# Editing a helical minibinder against a Clostridium gp6-like connector protein

The starting design is an 89-residue minibinder whose three helices all touch its target, the phage gp6-like head-tail connector protein from Clostridium.

Target sequence: MKFSEVTLQDVKAYARIDFDYEDSILEIILEAMKEYIKNCTELSYEQIDEKKDLTLVLLALCNEVYDNRQVTTQKSNINVVIKSILSKYNINLI

Starting design: SLEEIEREYEREVERIIEEEDIAGLLEIMRTLAYYMRLLSRAIEEEPEDSERARRMRRVLALLARMFRMAGRRLGERAMEELRRRRRSQ

In silico complex, binder last:
């Protein structure tokens, strides 16, 4: 399977996802990880497509970002900002 | 206005992102994805067209923009690392 041809369905199959309501999130993750790998290599998509190992790296990175079973934000202000946003919009997720 | 409030949050996140290395950016992206998934699941449990679901979708869109911002910065850091390695050759 070529790197440039990886679809949402491929990411879902790798992560064993059988529902649709996170599809927009997965698309955003996939787009970001493709750009990251492209920038790491400075290769064209055609050149990357010849390296099947990069396709596996793409799928693994998408899963790593998606499958966040722990939040490690002690050194980051992001968690504080997100909680502030949720409070501003009167949203309680806990 | 809500647009001004959202811009202030985006600027705050941009400042945080600017100071991070690759590992920190990935952690930021994982954190954003975690809350986006919580919001997405909570939206599924809401009545169709509820006001609460509309608020959740608005926040989800804001977090998605922040995620893309972090992703762009991650790409920039990857390019900087590659250039650094070339200078040592």
């Amino acid at each position: 399977m070529k790197f440039s041809e990886v679809t949402l369905q491929d990411v879902k199959a790798y992560a064993r996802i059988d529902f649709d309501y996170e599809d927009s999130i997965l698309e955003i993750i996939l787009e970001a990880m493709k750009e990251y790998i492209k920038n790491c290599t400075e290769l064209s998509y055609e050149q990357i497509d010849e390296k099947k190992d990069l396709t596996l790296v793409l799928l693994a990175l998408c899963n790593e970002v998606y499958d966040n079973r722990q939040v490690t934000t002690q050194k980051s202000n992001i968690n504080v900002v997100i909680k502030s946003i949720l409070s501003k919009y009167n949203i309680n997720l806990i | 206005s809500l647009e001004e409030i959202e811009r202030e949050y985006e600027r705050e996140v941009e400042r945080i992102i600017e100071e991070e290395d690759i590992a920190g950016l990935l952690e930021i992206m994982r954190t954003l994805a975690y809350y986006m998934r919580l919001l997405s699941r909570a939206i599924e449990e809401e009545p169709e067209d509820s006001e609460r679901a509309r608020r959740m979708r608005r926040v989800l869109a804001l977090l998605a923009r922040m995620f893309r911002m972090a992703g762009r910065r991650l790409g920039e850091r990857a390019m900087e690392e590659l250039r650094r390695r070339r200078r040592s050759q």

Helix 1 lies along the target's N77–Y89 stretch. Helix 2 meets the same stretch and reaches across to target E22 and Y66, while helix 3 runs from target I91 past I28 to E42. Every structure here is computed, and every verdict on binding comes from a prediction about the interface rather than a measurement.

Each design edits the baseline, meaning the best design so far. Residues belong to the binder unless marked as the target's.

## 1. F67L

F67, in helix 3, rests against target I28, I29 and V65. Given F67L, the design is expected to surpass the baseline in binding.

L67 keeps only target I28, while I22 gains target Y36 and the backbone of G75 hydrogen-bonds to target N39. The smaller side chain may let the helices settle more comfortably. This design becomes the baseline.

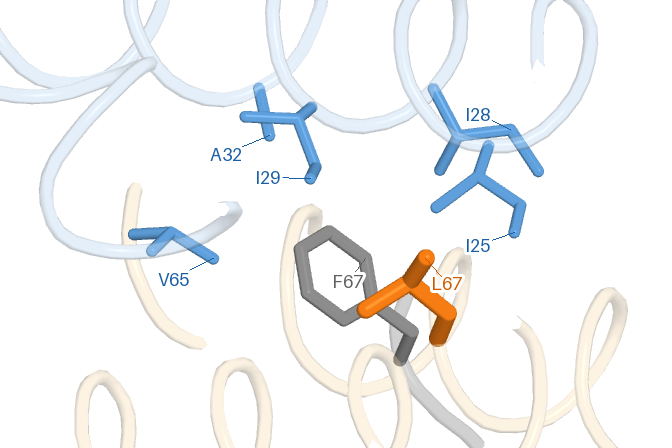
F67L beside target I25, I28, I29, A32 and V65, with the old side chain gray, the new one orange and target residues blue. Only one of the repeated predictions is pictured each time, with dashes for its possible hydrogen bonds; the text follows the consensus of the predictions, so the two can differ.

## 2. E6P, M79E

E6, in helix 1, touches and hydrogen-bonds to target Y89; M79, in helix 3, meets target N39. Predicted binding deteriorates sharply after these edits, and both are dropped.

The binder can no longer be placed reliably. Proline may disrupt helix 1, or the new glutamate may repel target E42, but the two effects cannot be separated.

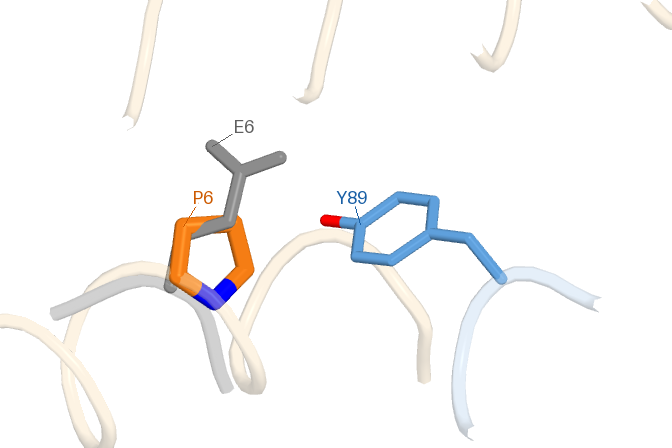
E6P near target Y89, with the variant laid onto the earlier pose.

## 3. I16T, I22R, R30S, S40F

I16, in helix 1, touches target N77. In helix 2, I22 meets target Y36 and S40 meets target Y21, while R30 lies against target V65 and hydrogen-bonds to the target's E64 backbone. The variant is predicted to engage the target far less strongly than the baseline.

None of the new residues holds a consistent contact. Losing several footholds together probably explains the result, and the set is discarded.

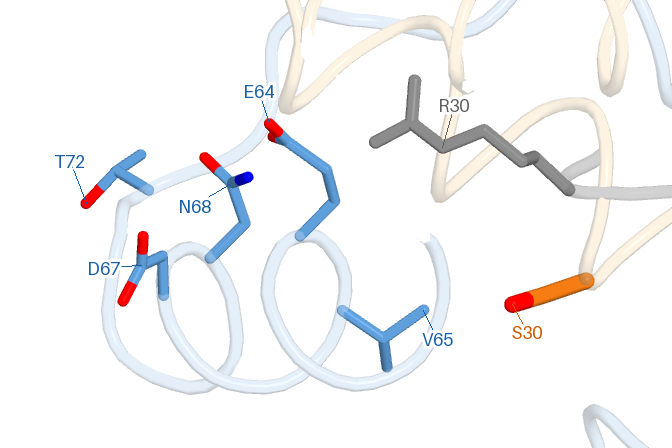
R30S near target E64, V65, D67, N68 and T72.

## 4. E6D, Y9F, L38Q, A64E

E6 hydrogen-bonds to target Y89, and Y9 to target S84 while leaning on target I85. L38, in helix 2, touches target L93; A64, in helix 3, grazes target I28. Relative to the baseline, these edits make a better predicted binder.

D6 keeps its hydrogen bond, and F9 exchanges polar contacts for target V81, I82 and I85. Q38 only brushes target L93, and E64 has no consistent partner. A plain aromatic ring may suit that hydrophobic patch, though no single edit can take credit. All four enter the baseline.

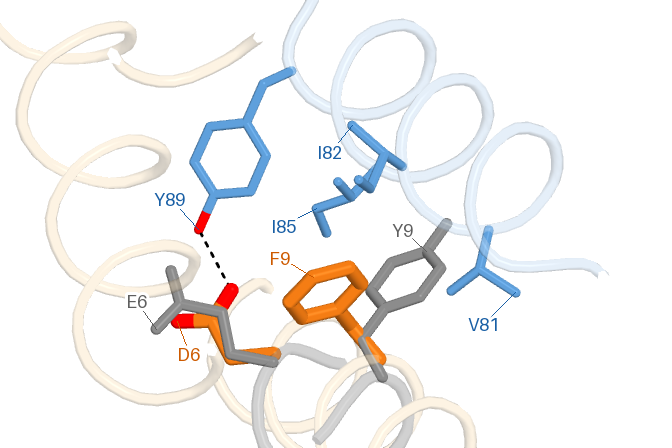
Y9F and E6D beside target V81, I82, I85 and Y89, with the old binder laid onto the new pose.

## 5. G75P

G75, in helix 3, lightly touches target M33 and Y36. The predicted outcome for G75P is a loss against the baseline, so glycine stays.

P75 makes fuller contact with target A32, M33 and Y36. However, proline lacks a backbone amide hydrogen and strains helices, which may outweigh the added contact.

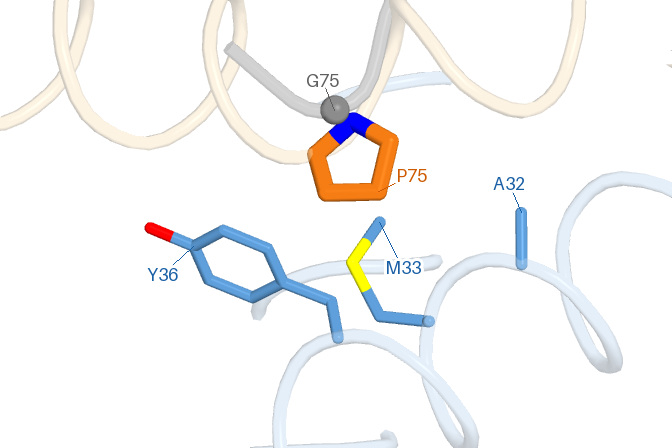
G75P beside target A32, M33 and Y36.

## 6. A23L, E76F

A23, in helix 2, sits against target Q70 and V71; E76, in helix 3, skims target Y36. Given these edits, the design is expected to fall far short of the baseline.

The binder shifts on the target, leaving L23 with only target V71 and F76 without a lasting contact. Added bulk at either site may be responsible. Neither edit is kept.

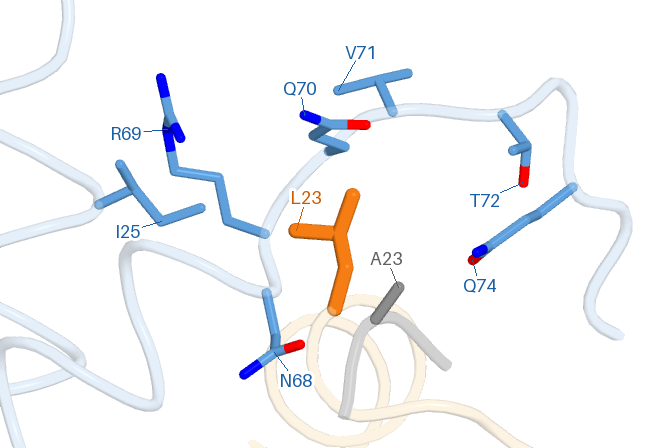
A23L near target I25 and the target loop that includes Q70 and V71.

## 7. E20I

E20, in a loop, makes glancing contact with target Q74 and S76. Predicted binding remains comparable after E20I, and the baseline stands.

I20 finds no regular partner, suggesting that this position is too peripheral for a hydrophobic side chain to help.

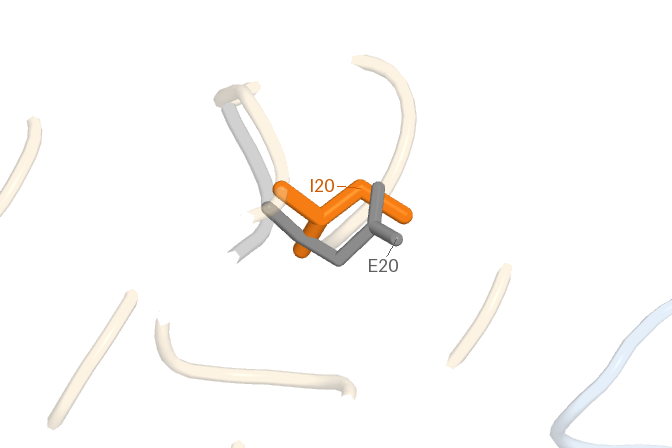
E20I, with the old binder laid onto the new pose and no target residue close enough to draw.

## 8. L74Q

L74, in helix 3, lies against target M33 and V65. The L74Q variant is predicted to engage the target less strongly than the baseline.

Q74 touches target Y36 instead. A polar amide probably suits this largely nonpolar surface poorly, and leucine is retained.

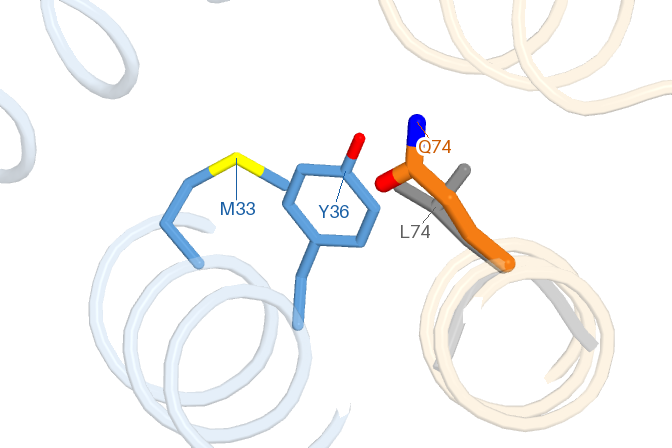
L74Q beside target M33 and Y36, with the old binder laid onto the new pose.

## 9. F9Y, M29R

F9 covers target V81, I82 and I85, and M29, in helix 2, touches target I28. Relative to the baseline, the pair makes a poorer predicted binder and is set aside.

Y9 regains its hydrogen bonds to target S84 but leaves target V81 and I82. R29 meets target A32 and forms a salt bridge with target E35. The polar gains may not repay the lost hydrophobic contact, though either edit could be the cause.

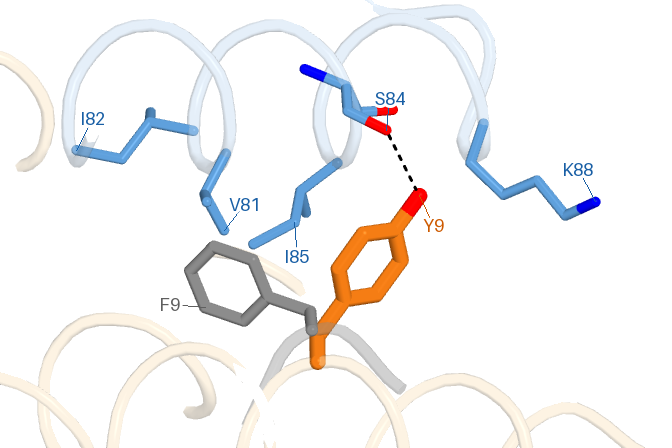
F9Y beside target V81, I82, S84, I85 and K88.

## 10. E81Q

E81, in helix 3, sits against target E64, a like charge. The predicted outcome for E81Q is a wash, leaving the baseline unchanged.

Q81 keeps the contact without the charge, so that repulsion seems to cost little.

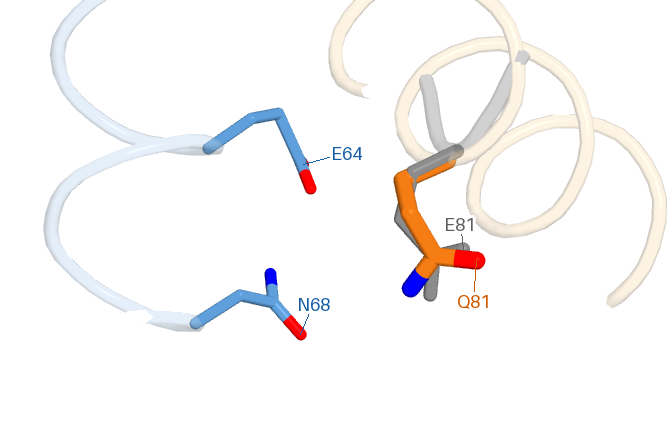
E81Q near target E64 and N68.

## 11. Y35D

Y35, in helix 2, hydrogen-bonds to target N79 and lies across target I82, K83 and L86. Given Y35D, the design is expected to equal the baseline, and it is not adopted.

D35 keeps only target I82. A new salt bridge from E20 to target K75 might compensate, but the contacts do not clearly explain why the ring is dispensable.

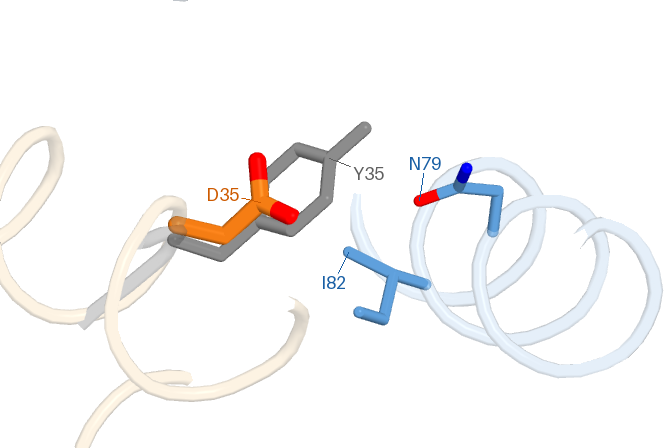
Y35D beside target N79 and I82, with the old binder laid onto the new pose.

## 12. M56N

M56, in helix 3, rests on target I91. Predicted binding stays comparable after M56N, so methionine remains.

N56 scarcely reaches target I91, and other contacts with the target's tail loosen, while R30 gains a salt bridge with target E64. These changes may offset one another.

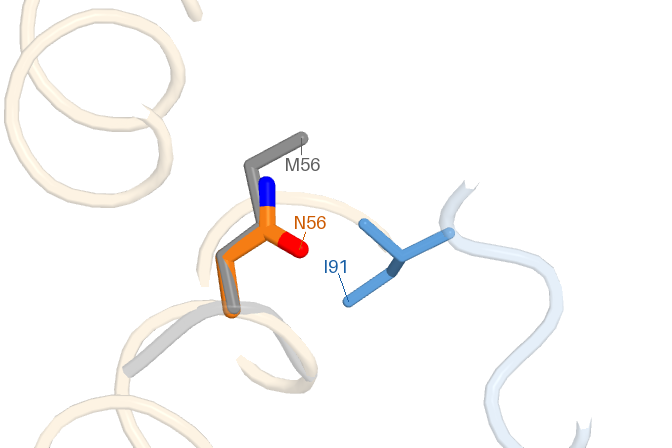
M56N beside target I91, with the old binder laid onto the new pose.

## 13. R30Y

R30 touches target I25 in the current baseline. The R30Y variant is predicted to engage the target about as strongly, and is not carried forward.

Y30 lies against target E64, V65 and N68. A large side chain can apparently serve here without a positive charge.

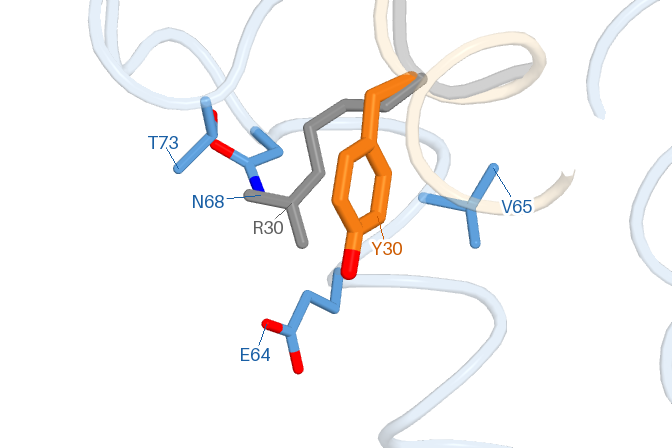
R30Y near target E64, V65, N68 and T73, with the old binder laid onto the new pose.

## 14. E12N, I22V, L26M, L74V

E12, in helix 1, touches target V81, and I22 meets target V65 and N68. L26, in helix 2, contacts target I25, I29, V65 and R69, while L74 meets target M33 and V65. Relative to the baseline, these edits make an equivalent predicted binder, and none is kept.

N12 stays on target V81. V22, M26 and V74 all reach target Y36, with M26 also touching target M33. These three remain hydrophobic, which may explain why position 74 tolerates valine in this combination after faring worse with glutamine.

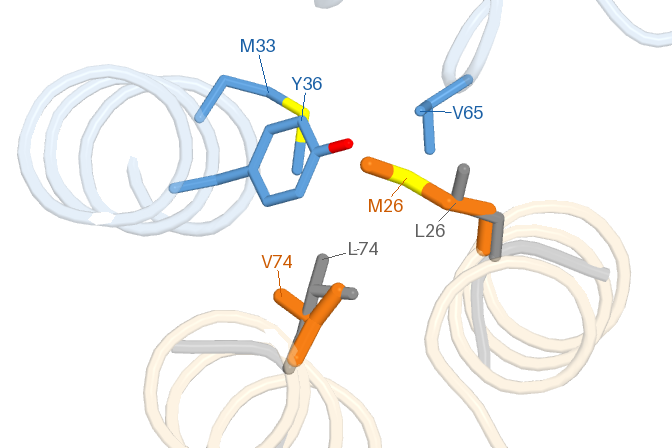
L26M and L74V near target M33, Y36 and V65, with the old binder laid onto the new pose.

## 15. A78V

A78, in helix 3, just reaches target L61, E64 and V65. The predicted outcome for A78V is a large loss against the baseline, so alanine stays.

V78 presses more fully on the same residues, and R55 loses target I91. The contacts alone do not explain the drop; branched valine may crowd the site or destabilize the helix.

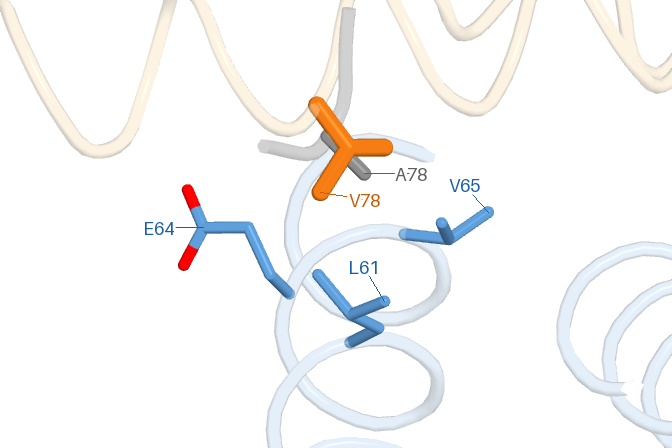
A78V beside target L61, E64 and V65.

## 16. T31D, L82T

T31, in helix 2, touches target I78, and L82, in helix 3, touches target A60 and L61. Given these edits, the design is expected to surpass the baseline.

D31 keeps target I78 and adds a hydrogen bond to target N79. T82 lies by target C40 and E42, hydrogen-bonding to the target backbone at N39 and C40, while R86 bonds to it at T41. Short polar side chains plausibly help anchor both sites, though their shares are unknown. Both edits join the baseline.

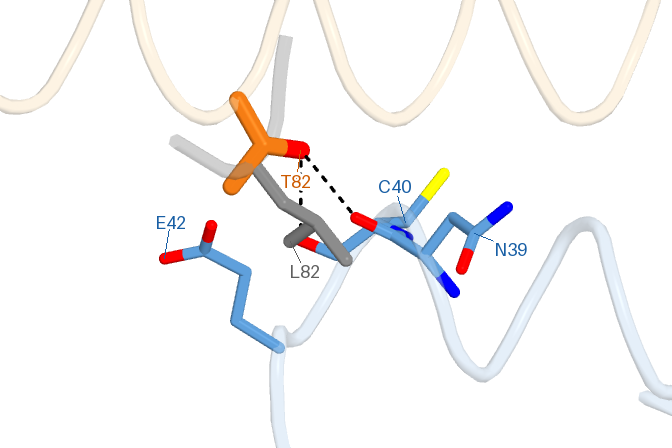
L82T beside target N39, C40 and E42, with the old binder laid onto the new pose.

## 17. E12D, R83E

E12 touches target V81, and R83, in helix 3, forms a salt bridge with target E42. Predicted binding remains comparable after these edits, and the baseline holds.

D12 keeps its contact, but E83 has little to do with target E42. A new salt bridge between E8 and target K88 may make up for the lost one.

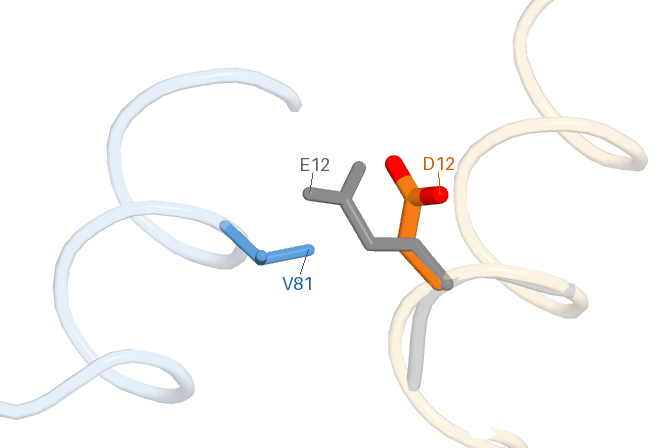
E12D beside target V81.

## 18. Q38A, E44F

In helix 2, Q38 brushes target L93 and E44 rests on target Y21. The variant is predicted to engage the target about as strongly as the baseline, and neither edit is taken up.

A38 and F44 keep the same partners, suggesting that both sites tolerate quite different chemistry.

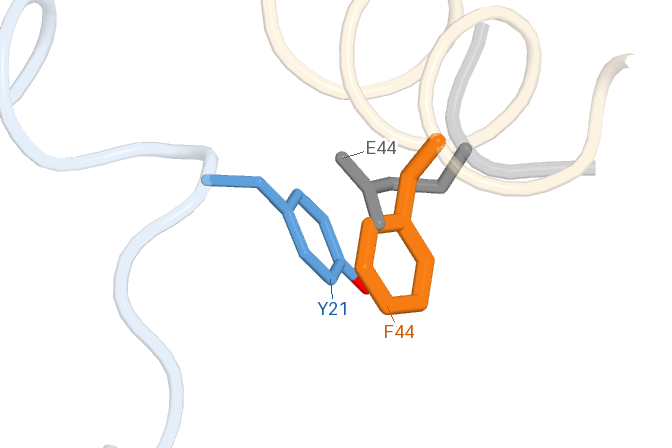
E44F beside target Y21.

## The final design

The best overall is design 16, which carries E6D, Y9F, T31D, L38Q, A64E, F67L and L82T. It is predicted to bind far better than the starting design, with a confidently modelled interface.

Final sequence: SLEEIDREFEREVERIIEEEDIAGLLEIMRDLAYYMRQLSRAIEEEPEDSERARRMRRVLALLERMLRMAGRRLGERAMEETRRRRRSQ

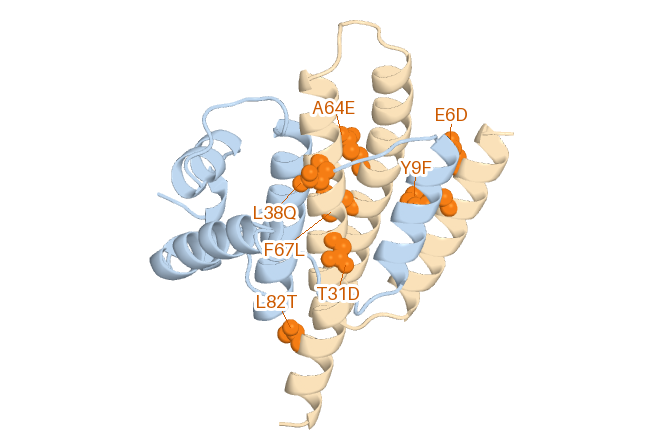
The final complex, with the target pale blue, the binder pale orange and side chains that differ from the start as orange spheres.

## What the target wants

The predictions favor hydrophobic cover along target I78, V81, I82, I85, Y89 and I91, supplied by F9, V13, L32, V59, L62 and L63. Of these, only position 9 is varied, and never alone. They also favor leucine over phenylalanine at 67, facing target I28, and a nonpolar residue at 74, near target M33 and Y36.

Around these patches, the best model uses short hydrogen-bonding side chains: D6 to target Y89, D31 to target N79 and T82 to the target backbone at N39 and C40. The unedited R37 pairs with target E22 and Y66. Positions 12, 20, 30, 35, 38, 44, 56, 81 and 83 each accept at least one substitution with little predicted change.

The predictions favor keeping G75 and A78 small, and avoiding helical prolines, glutamine at 74 and added bulk at 23 and 76 together. Extra contact alone is a poor guide, since P75 and V78 both touch the target more and both lower predicted binding.